Researcher: The target is ribosomal protein S5 from the alga Karlodinium veneficum, perhaps only one domain of it. Its sequence is: MLFFKYKVVSHCYVHRRTKGGRARNVRIVVVIGNRQGSVGVGVAKAYDFLDAFVKAKKNAKKFIIFFPITKKSKSIPHRIEASFGAAKVMIRPSPAGSGVNAGETIGAIFELSGVKNIVAKQLGSDNTLNNARAVLKGLRIFCFTYFYLSFNQKN
The binder is a 78-residue minibinder, and the starting template is: MKKEEFEEAFKELKKLFKRNLKVFDEVMEAEDKVYDGDDDDEELEEELKRKDEEFLSATIELFSQQRKVQRLARRLKQ

Predicted complex (target, then binder):
Amino acid sequence: MLFFKYKVVSHCYVHRRTKGGRARNVRIVVVIGNRQGSVGVGVAKAYDFLDAFVKAKKNAKKFIIFFPITKKSKSIPHRIEASFGAAKVMIRPSPAGSGVNAGETIGAIFELSGVKNIVAKQLGSDNTLNNARAVLKGLRIFCFTYFYLSFNQKN
Amino acid sequence: MKKEEFEEAFKELKKLFKRNLKVFDEVMEAEDKVYDGDDDDEELEEELKRKDEEFLSATIELFSQQRKVQRLARRLKQ
């Protein structure tokens, strides 16, 4: 329950200049989450897969966000939009039983967060990392908006 | 007085949230310079480290102000 799970959502080889002039790095994007409203995304590169993976998990932990998941529909309270670079995402709640309706990367974020029902659409760039960053940025804005709305409704 | 104190604290919370979002973007841009490049660059890695520290500081400040606003809101309602 409190243990973080992870999913590698992207990896690729990149060139790295070293004294030998021929090294290749592995660049890894990982999503981590506890299925209880906490999720993070990290990127790293290293000479081999294991080192890059460990670094990426460490980096993901730096940016973990906690956001409320609605009890009735296991979703988010309201629609949000967010962007990072050319990536833009729209995320809205959906009824119980509708499932996670999103692309592979955004779907992984919500699956690891514990959201069961959501609609997410990529409106801009299809860059894997930047779409993930846009989602996290949106959920961070969402946490502030949810807090603000909760206070105003009590008055 | 209590209402004015709350409104001042909430205005500051909004300011800190906007700053937190700006620093988030800056950290992500610094990550791109480090992890998208072909070259190792110690200067870029040091800049990322500085941005990581700035984001942590901004986040701590934001949550501290959030707690202050919550305390003032409870006092105002009661």
What does the site look like?

Modeller: It is basic and aromatic. Target helices supply K62, R133, K137 and R140 beside F63, F144, F147, Y148 and F151, while strands add R16, R27, V43, K45 and F84. The binder's first helix covers most of this, with acids facing the basic residues and aromatics against the greasy ones. Its second helix adds contacts near the target's F63 and F147. Both the structures and the verdicts here are computed by a model that scores predicted interfaces; none is a measurement.

Researcher: Trial 1 has L13F, V27I, E31M and D36Y. In the template, L13 has no steady contact, V27 lies against target F63, E31 touches target V43 and pairs with target R133, and D36 pairs with target R27. What happens?

Modeller: The variant comes out behind in the prediction, so the template stays. F13 reaches target F144 and T145, and I27 keeps F63. M31 shifts to target N59 and F63, while Y36 covers target R27, V43 and L129. The likely cost is two salt bridges, since neither new side chain carries a charge.

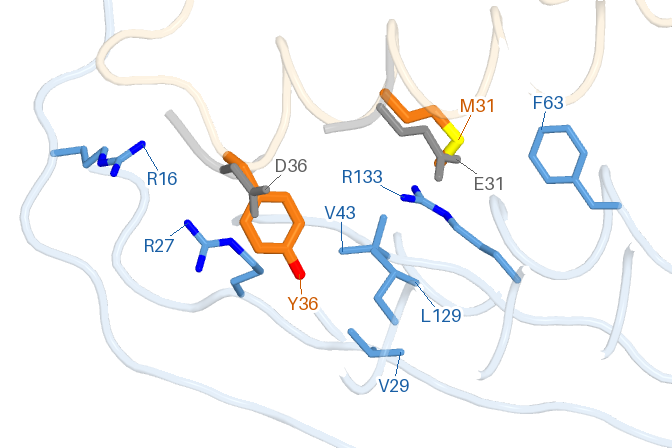
E31M and D36Y near target R27, V43, F63 and R133, with old side chains gray, new ones orange and target residues blue. Only one of the repeated predictions is pictured each time, with dashes for its possible hydrogen bonds; only those that persist from model to model count as bonds in the text.

Researcher: Trial 2 combines L21P, F24V and E29Y. L21 rests on target R140 and I141, F24 on target K137, and E29 only grazes target F84.

Modeller: This one also comes out behind, and the template is unchanged. P21 loses its steady contacts, V24 touches target F63 and R140, and Y29 settles on F84. Proline fits poorly inside a helix, which may explain the loss, though the three mutations aren't separated.

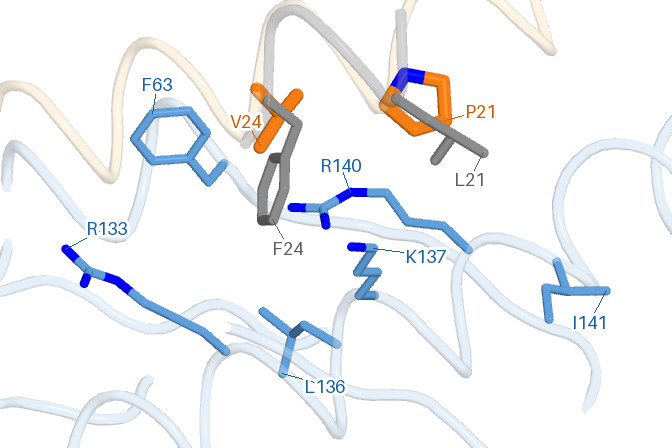
L21P and F24V near target F63, K137, R140 and I141.

Researcher: In trial 3 the mutations are D25I, V27A and F55I. D25 touches target F84 and pairs with target K137, V27 meets target F63, and F55 covers target F63 and R140.

Modeller: Behind again in the prediction; the template holds. I25 still touches K137 but cannot pair with its charge. A27 keeps F63, and I55 has no steady contact. Losing both a charge pair and an aromatic surface plausibly hurts.

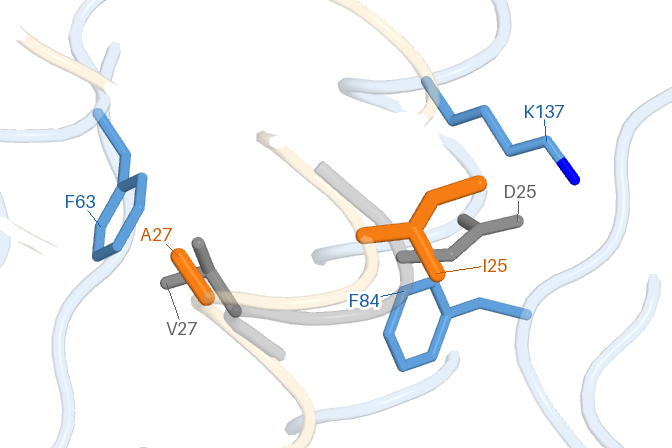
D25I and V27A near target F63, F84 and K137.

Researcher: Trial 4 brings M28D, D39Q and T59E. M28 sits among target F63, F84 and R133, and its backbone hydrogen-bonds to R133. D39 grazes target R17 and K45, and T59 grazes target R140.

Modeller: It comes out far behind, and the template remains. The model gives no pose reliable enough to read new contacts from. My inference is that a charged D28 suits the two phenylalanines badly, even with an arginine nearby.

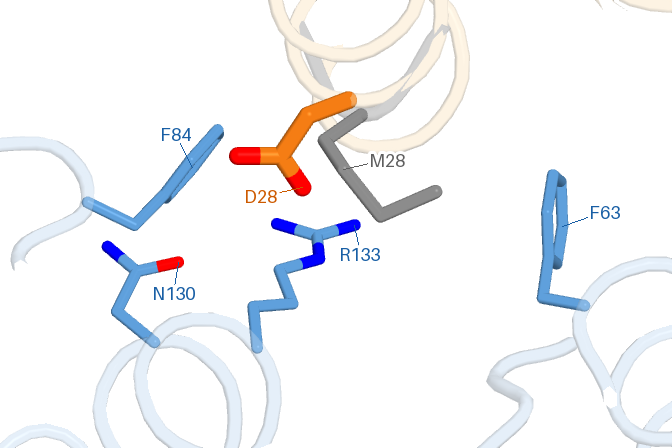
M28D, laid onto the earlier design's pose, near target F63, F84 and R133.

Researcher: Next, trial 5: F6L, F24R, G37P and D39T. F6 touches target F151, F24 touches target K137, G37's backbone hydrogen-bonds to target K45, and D39 grazes R17 and K45.

Modeller: The variant comes out behind, so it isn't carried forward. L6 loses its steady contact, P37 moves to target V14, and T39's backbone bonds to K45. R24 lies on target F63 and hydrogen-bonds to its backbone, but sits close to target R140. That repulsion between like charges may count against it.

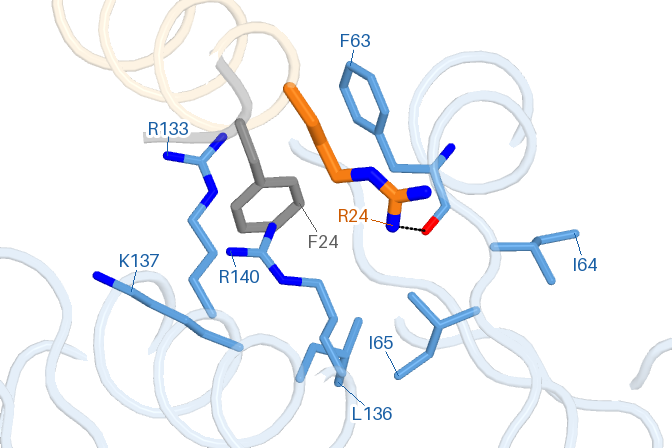
F24R near target F63, K137 and R140.

Researcher: Trial 6 is L21Y, M28D, D38Q and Q70L. L21 rests on target R140 and I141, M28 on target F63, F84 and R133; D38's backbone bonds to that of target R17, and Q70 touches target F147.

Modeller: Far behind in the prediction, with the template kept. Again no trustworthy pose emerges, so the new contacts are unknown. M28D is shared with trial 4, which fits the idea that an acid is unwelcome there, but other mutations accompany it both times.

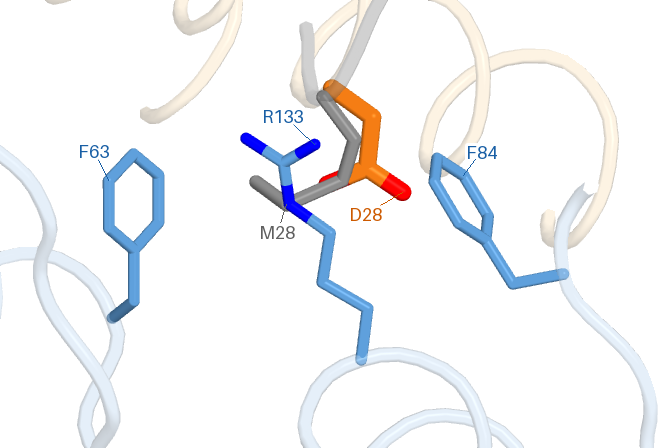
M28D near target F63, F84 and R133.

Researcher: What about F17I, L21N and D36Q in trial 7? F17 spans target R140, I141 and F144, L21 touches R140 and I141, and D36 pairs with target R27.

Modeller: The two designs come out about level, and the template stays. I17 keeps only F144, N21 hydrogen-bonds to R140, and Q36 has no steady contact. The new polar bond may offset some lost surface.

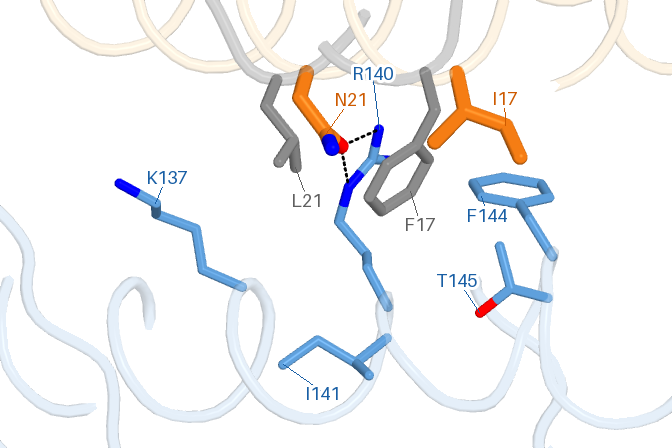
F17I and L21N near target R140, I141 and F144.

Researcher: Trial 8 holds F6M, M28V and Q70I. F6 lies against target F151, M28 against target F63, F84 and R133 with its backbone bond to R133, and Q70 against target F147.

Modeller: It comes out behind, leaving the template in place. M6 has no steady contact, V28 loses F63 and the backbone bond, and I70 gains F151 beside F147. Valine's shorter side chain may simply reach less.

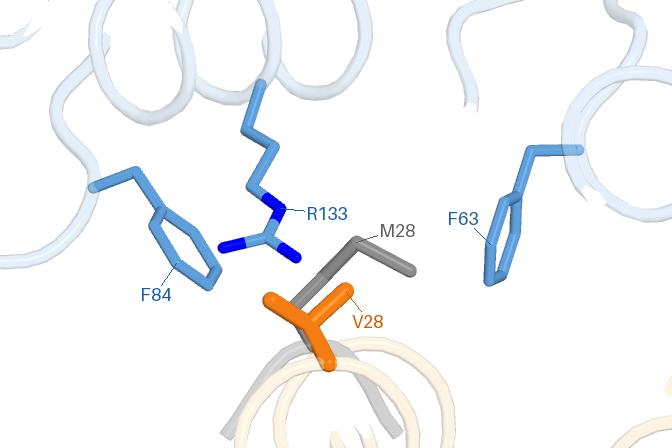
M28V near target F63, F84 and R133.

Researcher: For trial 9, take F17N, D25S, E29D and Q70V. F17 covers target R140, I141 and F144, D25 touches target F84 and pairs with K137, E29 grazes F84, and Q70 touches target F147.

Modeller: Far behind, and the template is retained. No pose is dependable enough to describe. Small, polar N17 offers little to a greasy surface, and S25 cannot pair with a lysine; either could contribute.

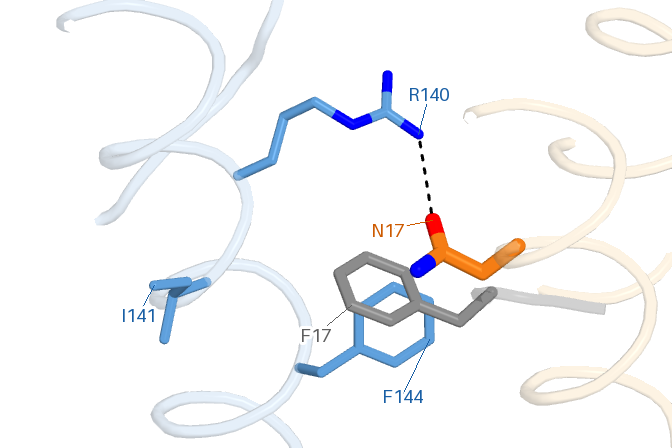
F17N near target R140, I141 and F144.

Researcher: Trial 10 mixes E29A, D38A, F55Y and K77R. E29 grazes target F84, D38's backbone bonds to that of target R17, F55 covers target F63 and R140, and K77 lies against target K154 despite the like charge.

Modeller: The prediction hardly separates it from the template, which stays. Y55 keeps both neighbors and adds a hydrogen bond to R140. A38's backbone bonds to target N25, A29 touches nothing steadily, and R77 grazes target N155. D40 also loses its salt bridge to target R16, which may cancel the gain.

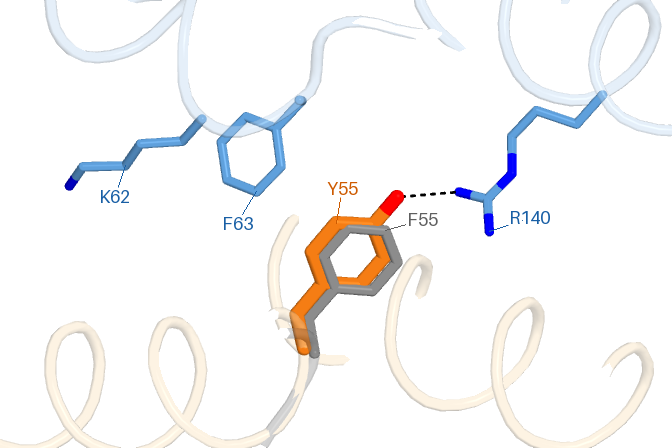
F55Y near target K62, F63 and R140.

Researcher: Trial 11 offers E31L, F55I and K77L. E31 touches target V43 and pairs with R133, F55 covers target F63 and R140, and K77 lies by target K154.

Modeller: It comes out far behind, so the template survives. The pose is too uncertain to give new contacts. L31 cannot pair with R133, and I55 lacks an aromatic ring; both are plausible costs.

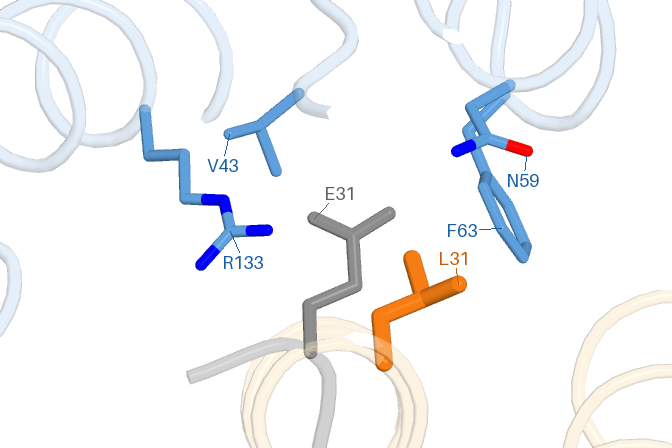
E31L near target V43, N59, F63 and R133.

Researcher: Trial 12 has F6Y, F10W, F55Y and Q66K. F6 touches target F151, F10 touches target Y148, F55 covers target F63 and R140, and Q66 touches target F147.

Modeller: This variant comes out ahead in the prediction and becomes the template, all four mutations included. W10 spreads over target F144, F147 and Y148. Y55 keeps F63 and hydrogen-bonds to R140, K66 stays on F147, and Y6 only grazes F151. Tryptophan's larger aromatic surface is a likely help, but nothing isolates it.

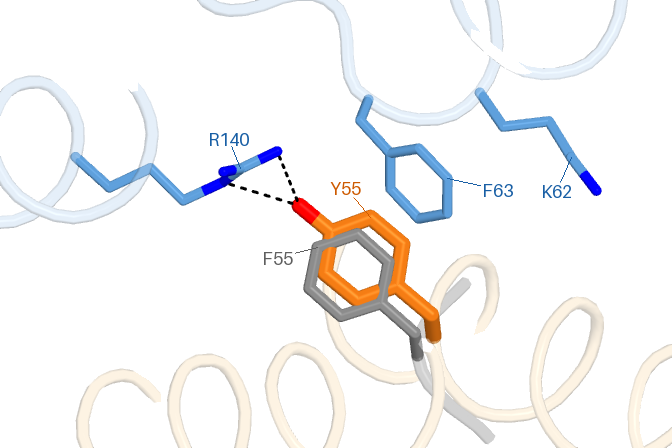
F55Y near target K62, F63 and R140.

Researcher: From that template, trial 13 makes F24W, D36G and E46R. F24 now lies against target F63 and R140, D36 pairs with target R27, and E46 has no steady contact.

Modeller: It comes out ahead, and all three mutations pass into the template. W24 reaches target F63, F84, R133, K137 and R140. G36 merely grazes R27, and R46 still touches nothing steadily. The broad new aromatic contact probably outweighs the lost salt bridge; the contacts say nothing about E46R.

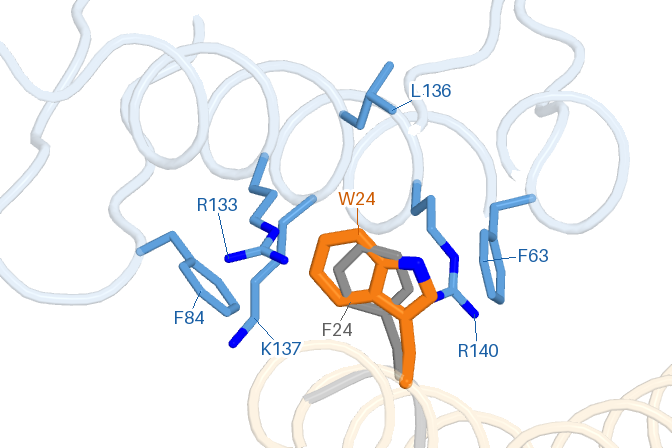
F24W near target F63, F84, R133, K137 and R140.

Researcher: Trial 14 is Y6D, W24F, D25N and E31D. Y6 now touches and hydrogen-bonds to target N152, W24 spans those five residues, D25 pairs with K137, and E31 touches V43 and pairs with R133.

Modeller: Behind the template, which stays. D6 has no steady contact, F24 keeps F63 and R140 and adds target I65, and N25 touches K137 without a charge pair. D31 pairs with target K62 and R133. The smaller ring at 24 and the lost charge at 25 are likely costs.

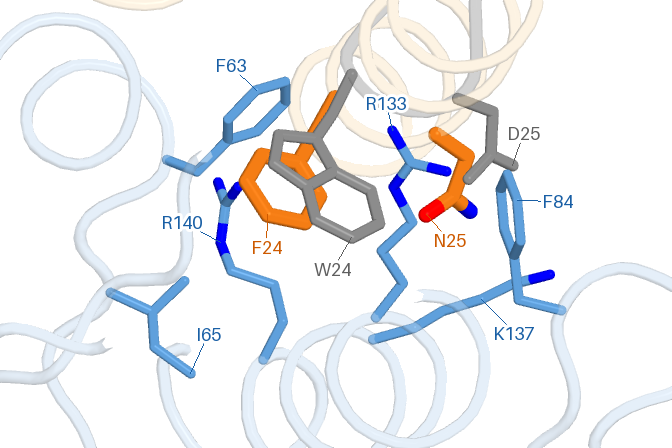
W24F and D25N near target F63, F84, R133, K137 and R140.

Researcher: Now trial 15, with Y6R, M28I, D32S and D39P. Y6 bonds to target N152, M28 sits among F63, F84 and R133 with its backbone bond to R133, D32 pairs with R133, and D39 grazes target K45.

Modeller: The variant comes out far behind; the template is untouched. No readable pose results. S32 cannot replace the charge facing R133, a plausible part of the loss.

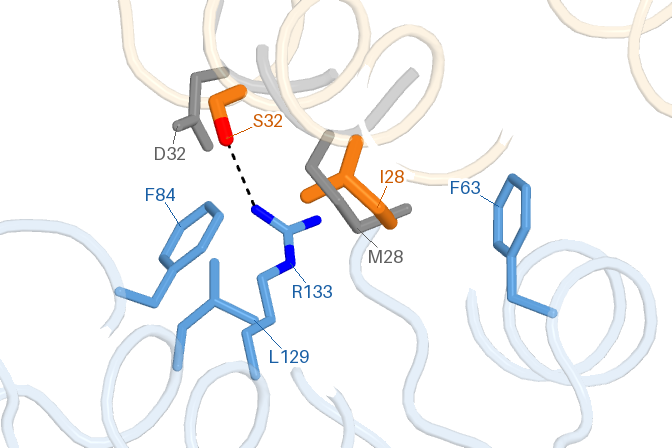
M28I and D32S near target F63, F84 and R133.

Researcher: Trial 16 pairs two loop mutations, D38P and D39E, with D52T. D38 grazes target V14, H15, R16 and K45, D39 grazes K45, and D52 forms a salt bridge with target K62.

Modeller: It comes out behind, and the template carries on. P38's backbone bonds to R16, E39 grazes R16 and K45, and T52 rests on target F63. Uncharged threonine gives up the pairing with K62, the clearest loss.

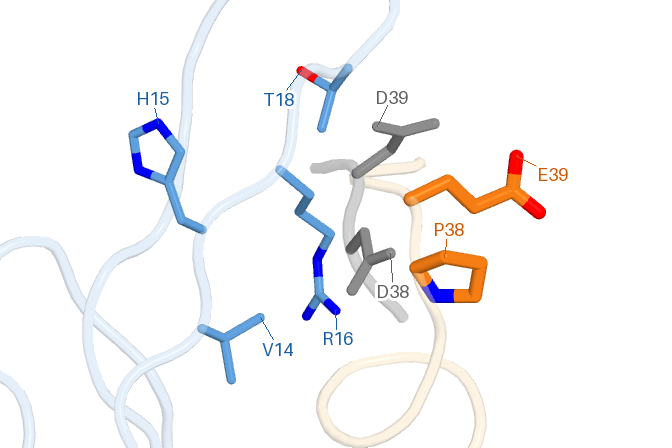
D38P and D39E near target V14, H15 and R16.

Researcher: And K14E, L21E and K66A in trial 17? K14 touches target F144, L21 touches R140 and I141, and K66 touches target F147.

Modeller: Far behind; no change to the template. E14 and A66 lose their steady contacts, and E21 only grazes R140. An acid should attract that arginine, so charge alone doesn't explain the result; lost greasy contact may.

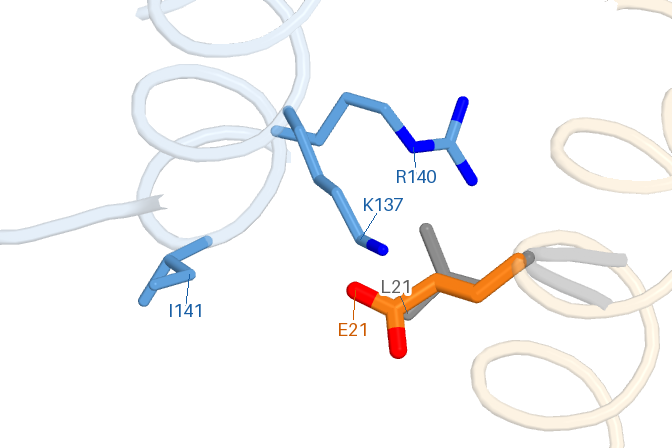
L21E near target K137, R140 and I141.

Researcher: Trial 18 contains K14Q, F17L, E31A and D39E. K14 touches target F144, F17 spans R140, I141 and F144, E31 touches V43 and pairs with R133, and D39 grazes K45.

Modeller: It comes out behind the template. Q14 hydrogen-bonds to F144's backbone, L17 keeps only F144, A31 grazes R133, and E39 still grazes K45. Losing the E31 salt bridge is a likely cost.

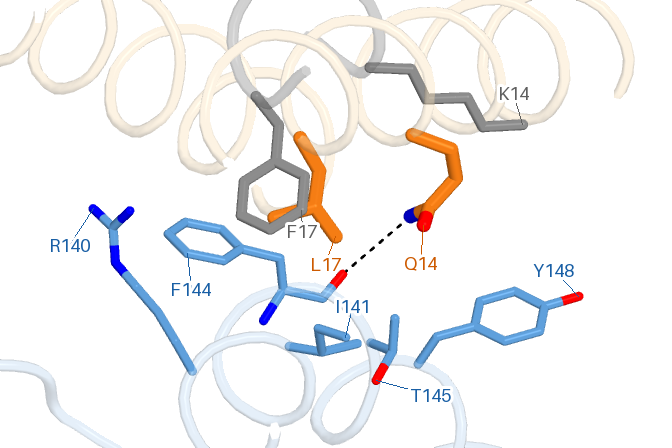
K14Q and F17L near target R140, I141, F144 and Y148.

Researcher: Which design is the best overall, and what does this target want?

Modeller: The best is the trial 13 design, which comes out far ahead of the start in the prediction: MKKEEYEEAWKELKKLFKRNLKVWDEVMEAEDKVYGGDDDDEELERELKRKDEEYLSATIELFSQKRKVQRLARRLKQ

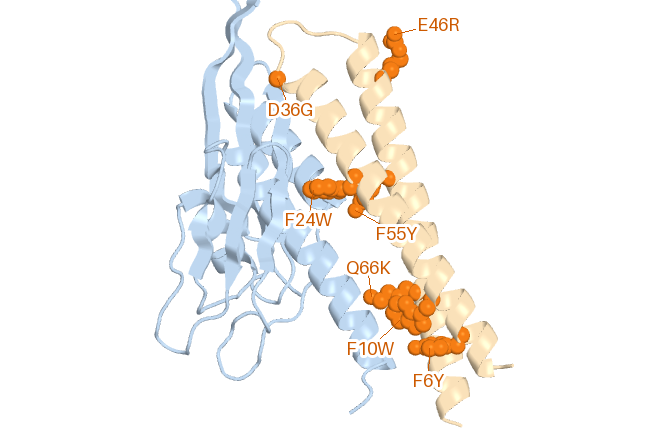
The whole final complex, target pale blue and binder pale orange, with side chains that differ from the start as orange spheres.

Modeller: The predictions favor broad aromatics on the first helix: W10 over target F144, F147 and Y148, and W24 amid F63, F84 and the basic residues. F17 also belongs here; isoleucine comes out level in one mixture, while leucine and asparagine fall behind in others. At 55, tyrosine holds up where isoleucine doesn't.

They also favor acids facing the basic residues: D25 for K137, E31 and D32 for R133, and D52 for K62. Every replacement tried there sits in a losing variant, even E31D, which keeps its charge. D36 is more dispensable, since glycine is carried forward.

M28 looks best left alone: aspartate, valine and isoleucine all appear in losing mixtures. Avoid proline or glutamate at 21, and arginine at 24. These remain leanings, because every trial combines mutations and whether any design really binds is unknown.